# Mutating a minibinder against Rhizobium DNA-3-methyladenine glycosylase II

The target was DNA-3-methyladenine glycosylase II from Rhizobium.

Target sequence: MQPIRDGADIERAVADILRIDPEFARVIDHAGPIPLRHTQAGYRGLAAIIVSQMVSRASADAIWARLEELTGGVQPDVMLAHEVAALRGIGLSGAKEATLRRLAEACRDGLDLETTAYLTAEEAFSRLRAVKGIGPWTAEVYLLFAAGHPDVFPSGDVALQAAFAHAYGLEARPTEKEFRALANRWQPCRSIAARALWAYYARVLRRNGVPVA

Starting binder sequence: MKKKMRRLKNLLVDLDEEYGFDFNLGSVEDTDPEDVEKAIREMIKQATNPKIKKILKEALKVLLEYKKEKKQ

Every structure and every verdict on binding below came from prediction, and none was measured.

## Design 1: D32Y

Mutating a binder loop with D32Y left predicted binding about the same. The aspartate had rested against target A95; tyrosine did likewise and also formed a hydrogen bond with target R102. The added bond brought no evident benefit, and the starting sequence remained the incumbent, the best design so far.

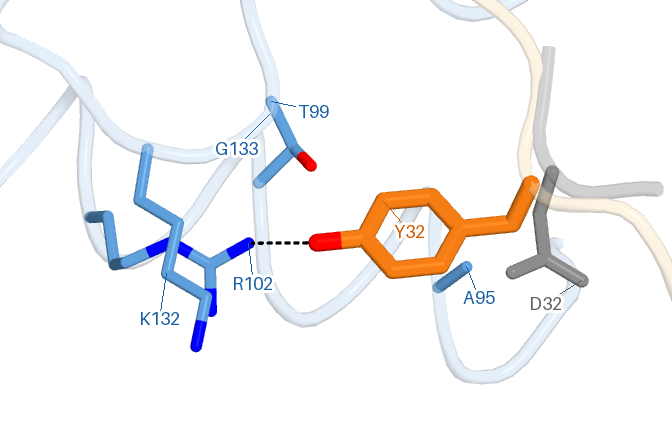
D32Y near target A95 and R102, with the old side chain in gray, the new one in orange and target residues in blue. Dashes in these pictures mark polar contacts in a single prediction; the text follows the consensus of the predictions, so the two can differ.

## Design 2: G26L and A39W

With G26L in binder helix 2 and A39W in helix 3, the design was neither a better nor a poorer predicted binder. Leucine exchanged the glycine's backbone hydrogen bond to target W137 for packing against W137 and A159. Tryptophan lay against target M54, which alanine had only grazed. Binder helix 1 also gained contacts with target Y201 and R173. Why these additions made no difference was unclear, and neither mutation was kept.

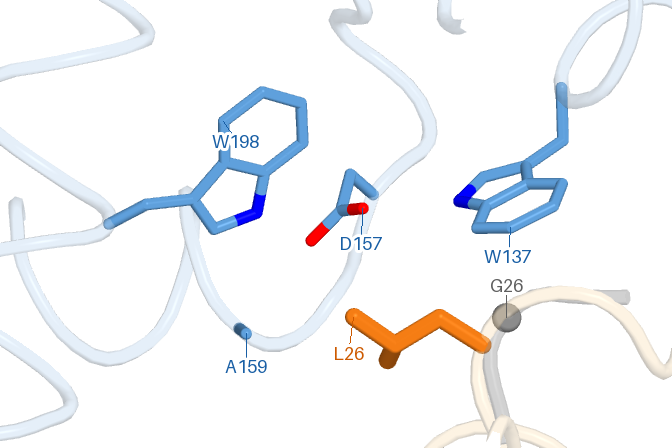
G26L among target W137, D157, A159 and W198.

## Design 3: G26R

G26R alone produced a better predicted binder. In place of the glycine's backbone hydrogen bond, arginine packed against target W137 and formed a salt bridge with target D157. The binder shifted, adding a hydrogen bond from its N24 to the backbone of target S52 and a contact between its T31 and target Q53. Arginine probably suited the site because its long chain could lie along an aromatic ring while its charge met an acid, which leucine could not do. This design became the incumbent.

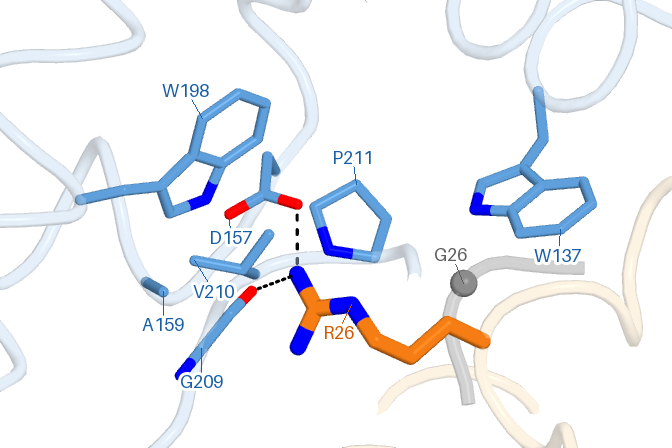
G26R with target W137, D157, A159 and W198.

## Design 4: E17Y and S27V

A poorer predicted binder resulted from E17Y in helix 1 and S27V in helix 2. Tyrosine touched target Y201 and R207 but lacked the glutamate's hydrogen bond to Y201. Valine still packed against target Q53 and W137, but without a hydroxyl it lost the serine's bond to the backbone of target M54. Binder N24 also lost both bonds to target S52. Disruption of this polar network was a plausible cause, although the mutations could not be separated. Both were dropped.

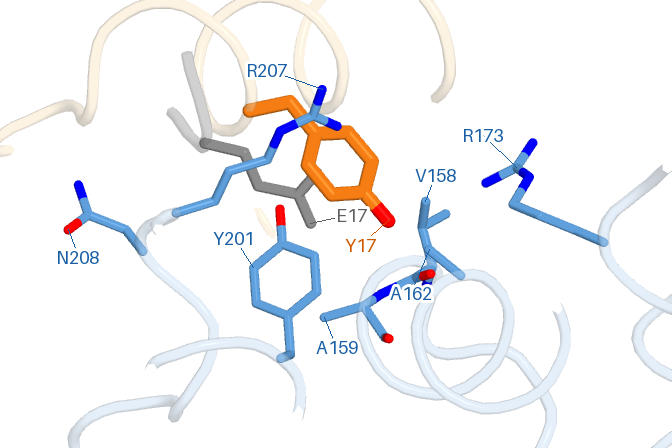
E17Y beside target Y201 and R207.

## Design 5: N24F, D30A and D32E

Combining N24F and D32E in the binder's loops with D30A in helix 2 gave a far poorer predicted binder, for which no reliable placement on the target emerged. In the incumbent, N24 had hydrogen-bonded to target S52 and V55, D30 to target W137 and T138, and D32 had touched target A95. Phenylalanine and alanine offer no side-chain hydrogen bonds, so two anchors may have been removed at once. The design was discarded.

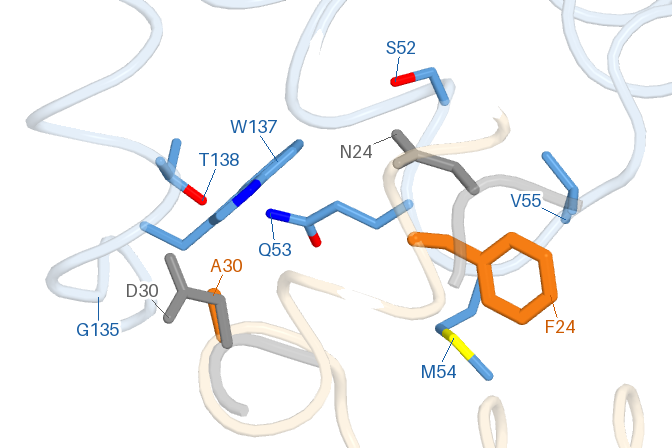
N24F and D30A, with the variant laid onto the earlier design's pose, near target S52, V55, W137 and T138.

## Design 6: E17D, N24F and M43S

The design carrying E17D, N24F and the helix 3 mutation M43S was also a far poorer predicted binder. The shorter acid at 17 lost target Y201, F24 retained none of the asparagine's contacts, and position 43 made no lasting contact before or after. The binder moved, its F23 and L25 leaving target M54, V55 and S56. N24F, shared with the previous design, was a reasonable but unproven suspect. The incumbent stood.

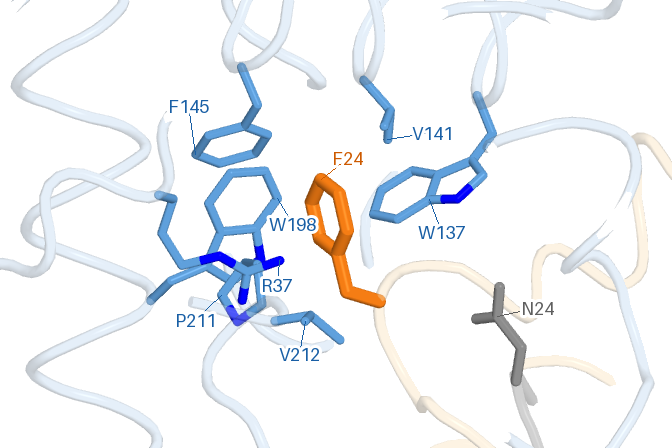
N24F, with the old binder laid onto the new pose, near target W137, F145 and W198.

## Design 7: D30H

The single mutation D30H made a far poorer predicted binder and was not retained. Aspartate had hydrogen-bonded to the backbone of target W137 and T138 and to the T138 side chain; histidine merely leaned on target P136 and W137. These residues begin a target helix, where exposed backbone NH groups favor a negatively charged acceptor. The aspartate probably served as a cap that histidine could not replace.

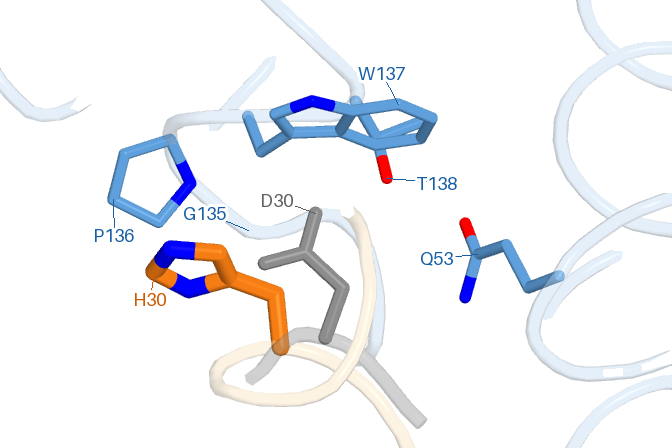
D30H beside target G135, P136, W137 and T138.

## Design 8: N24Q and V36L

N24Q, paired with V36L in helix 3, yielded a poorer predicted binder. Leucine touched target M54 as valine had. Glutamine, one methylene longer than asparagine, gave up target S52, V55 and W137 and bonded instead to the backbone of target P211. Binder D22 lost its salt bridge to target R57, and binder S27 its bond to M54. The result suggested that side-chain length mattered at 24, and the pair was set aside.

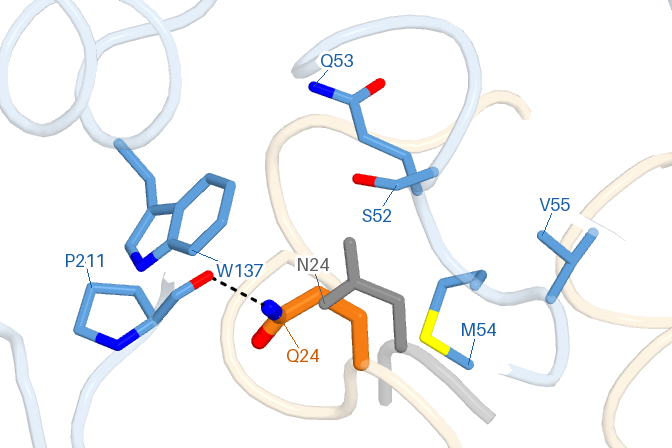
N24Q with target S52, V55, W137 and P211.

## Design 9: F23T, V28P and T31I

Together, the loop mutations F23T and T31I and the helix 2 mutation V28P made a far poorer predicted binder. Threonine traded the phenylalanine's packing on target V55 and S56 for a backbone hydrogen bond with target M54. Proline lost the valine's contact with M54, while isoleucine preserved the contacts with target Q53 and M54. The pose changed and binder N24 left target S52. Loss of the ring or distortion of the helix by proline could each have contributed. None was kept.

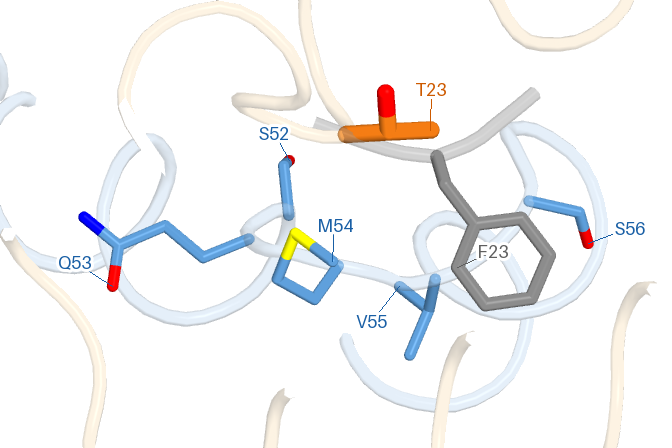
F23T, with the old binder laid onto the new pose, near target M54, V55 and S56.

## Design 10: D22Y, F23W and D30E

Introducing D22Y, F23W and D30E likewise led to a far poorer predicted binder. Tyrosine forfeited the binder loop's salt bridge to target R57, and tryptophan lay against target W137 and W198 rather than V55 and S56. The binder shifted, and its S27 lost target M54 and W137. Glutamate preserved the aspartate's hydrogen bonds at 30, so the damage may have arisen in the loop, although the longer acid could also have displaced the binder. The incumbent was unchanged.

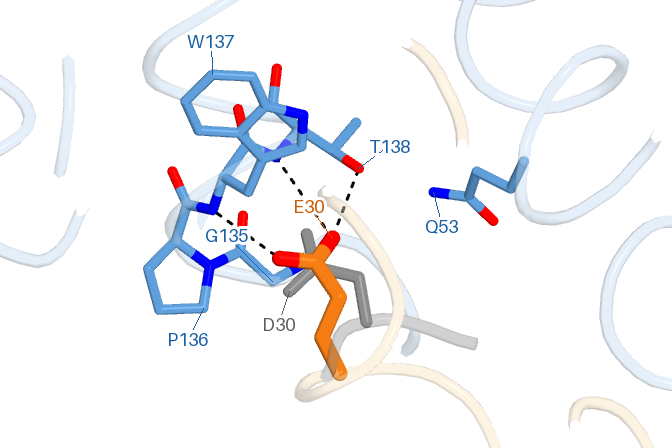
D30E next to target G135, W137 and T138.

## Design 11: D30I

D30I on its own gave a far poorer predicted binder, with no dependable docked arrangement, and was dropped. Isoleucine could accept none of the aspartate's hydrogen bonds from target W137 and T138. Taken with D30H, this pointed to a need for the carboxylate that nonpolar bulk could not meet.

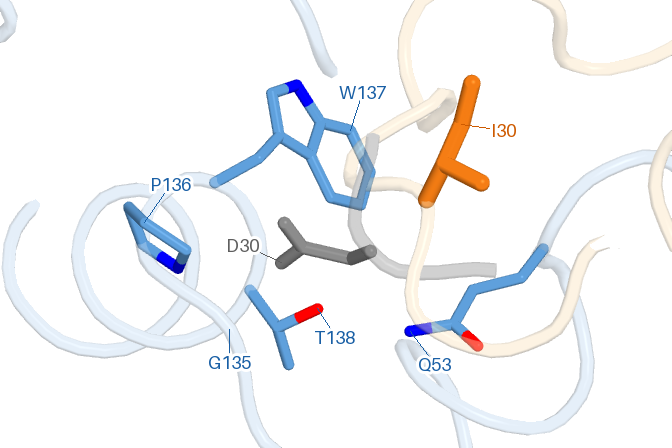
D30I, with the variant laid onto the earlier design's pose, near target G135, W137 and T138.

## Design 12: D22L, N24D and R26E

The combination of D22L, N24D and R26E was a far poorer predicted binder. Leucine lost the salt bridge to target R57, and D24 only brushed the target residues that asparagine had held. E26 still packed on target W137 but placed a negative charge near target D157, where arginine had supplied a positive one. Repulsion probably added to the lost bonds as the binder shifted. All three were discarded.

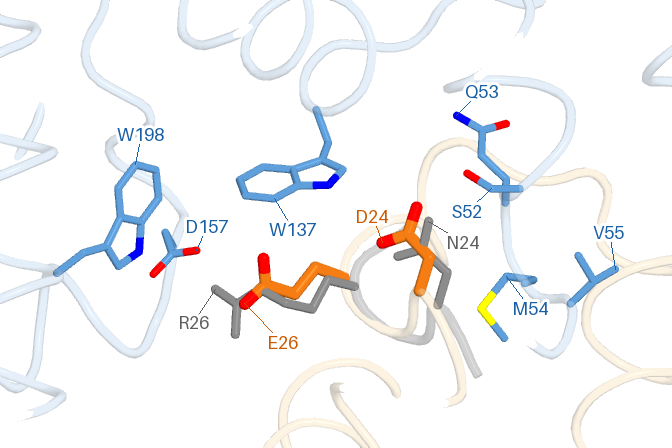
R26E and N24D near target S52, V55, W137 and D157.

## Design 13: N24H

Tested alone, N24H gave a poorer predicted binder. Histidine touched target S52 and R57 and made hydrogen bonds with the backbone of target M54 and V55, but lost both of the asparagine's bonds to S52. The compact amide, able to donate and accept at once, apparently fitted this target stretch better than a ring. N24 stayed.

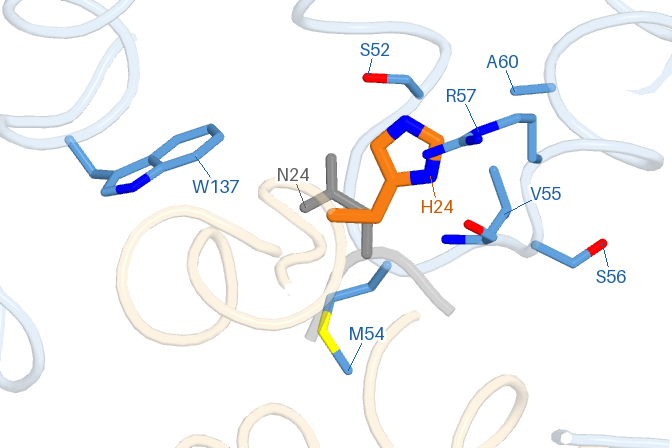
N24H among target S52, M54, V55 and R57.

## Design 14: K9H and F21L

K9H in helix 1, with F21L in the following loop, made a better predicted binder. Lysine had scarcely reached target G156, whereas histidine packed against target V158. Neither residue at 21 held a steady contact. Binder R6 gained a hydrogen bond to the G156 backbone, and binder N24 a backbone bond with target M54. Closer seating of helix 1 may have helped, although neither mutation was tested alone. Both entered the incumbent.

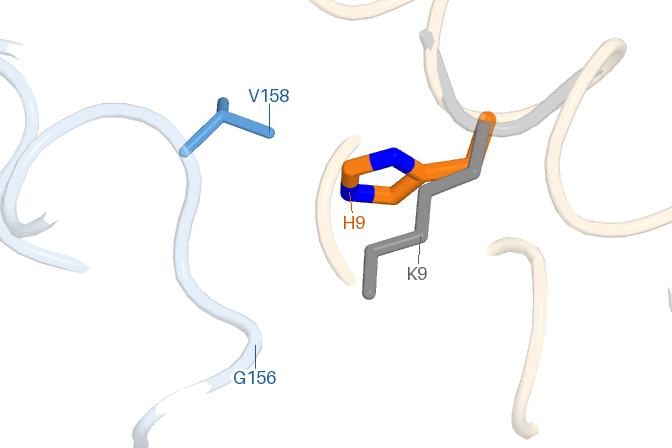
K9H near target G156 and V158.

## Design 15: E17I, F23Y and L25I

Adding E17I, F23Y and the helix 2 mutation L25I produced a better predicted binder, which became the incumbent. Isoleucine at 17 gave up a hydrogen bond to target Y201 and a salt bridge to target R207, but packed on Y201 and L205 and made a backbone bond with R207. Y23 kept the contacts with target V55 and S56, and I25 the one with M54. Binder N10 gained target V158 and R173, and binder V13 gained Y201. Tighter nonpolar packing along helix 1 was a likely explanation, though the credit belonged to the set.

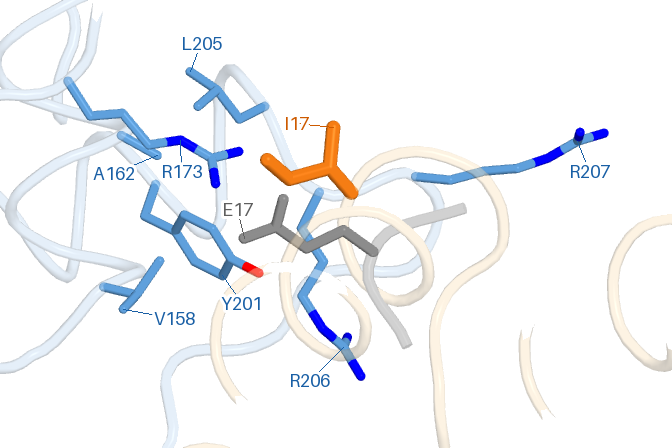
E17I beside target Y201, L205 and R207.

## Design 16: E18Y, Y19L and T31Y

With E18Y and Y19L in helix 1 and T31Y in a loop, the design was a far poorer predicted binder. Positions 18 and 19 lost their marginal contacts with target R207. Y31 still packed on target Q53 and M54 and added a hydrogen bond to Q53. However, the binder moved, and its R6, H9 and N10 lost their hold on target G156 and V158. One new bond apparently could not offset the loosening of helix 1. The mutations were not kept.

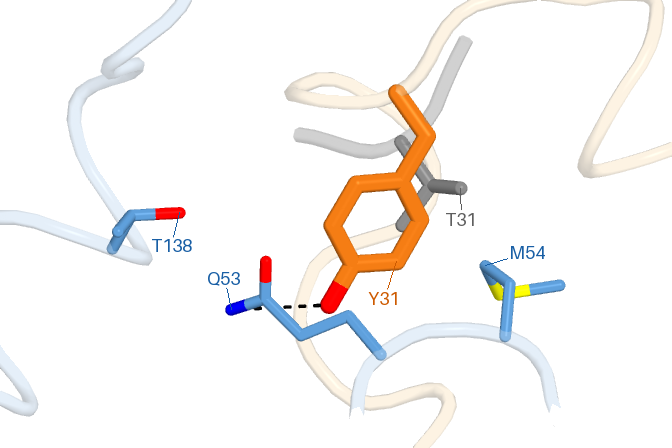
T31Y with target Q53, M54 and T138.

## The resulting binder

Design 15 was the best overall and a far better predicted binder than the start, with a confidently modelled interface. It carried K9H, E17I, F21L, F23Y, L25I and G26R.

Final binder sequence: MKKKMRRLHNLLVDLDIEYGLDYNIRSVEDTDPEDVEKAIREMIKQATNPKIKKILKEALKVLLEYKKEKKQ

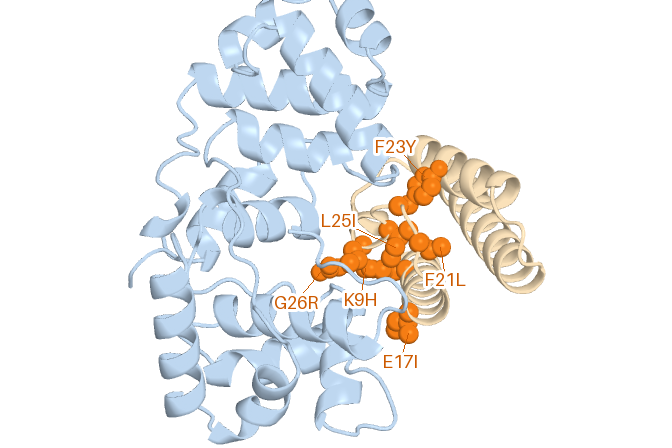
The whole final complex, with the target in pale blue, the binder in pale orange and the side chains that differ from the start as orange spheres.

## What the target asks of a binder

The predictions favored three binder side chains most clearly, each supported by single mutations: aspartate at 30 to cap the target helix at W137 and T138, asparagine at 24 to bond with target S52, and arginine at 26 to lie along target W137 and pair with D157.

Support for the rest came from combined mutations and modelled contacts. The favored binder placed serine at 27 against the target M54 backbone, nonpolar residues at 25, 28 and 36 around M54, and phenylalanine or tyrosine at 23 over target V55 and S56. In helix 1, its H9, V13 and I17 covered target V158, Y201 and L205, while its R6 and N10 bonded to target G156 and R173.

The predictions disfavored histidine or isoleucine at 30 and every replacement tried at 24. Less certainly, they argued against an acid at 26, proline at 28 and loss of the aspartate at 22. Extra bulk at 32 or 39 brought no evident gain in the designs tried, and new contacts generally did not compensate for breaking the existing hydrogen bonds at 24 and 30.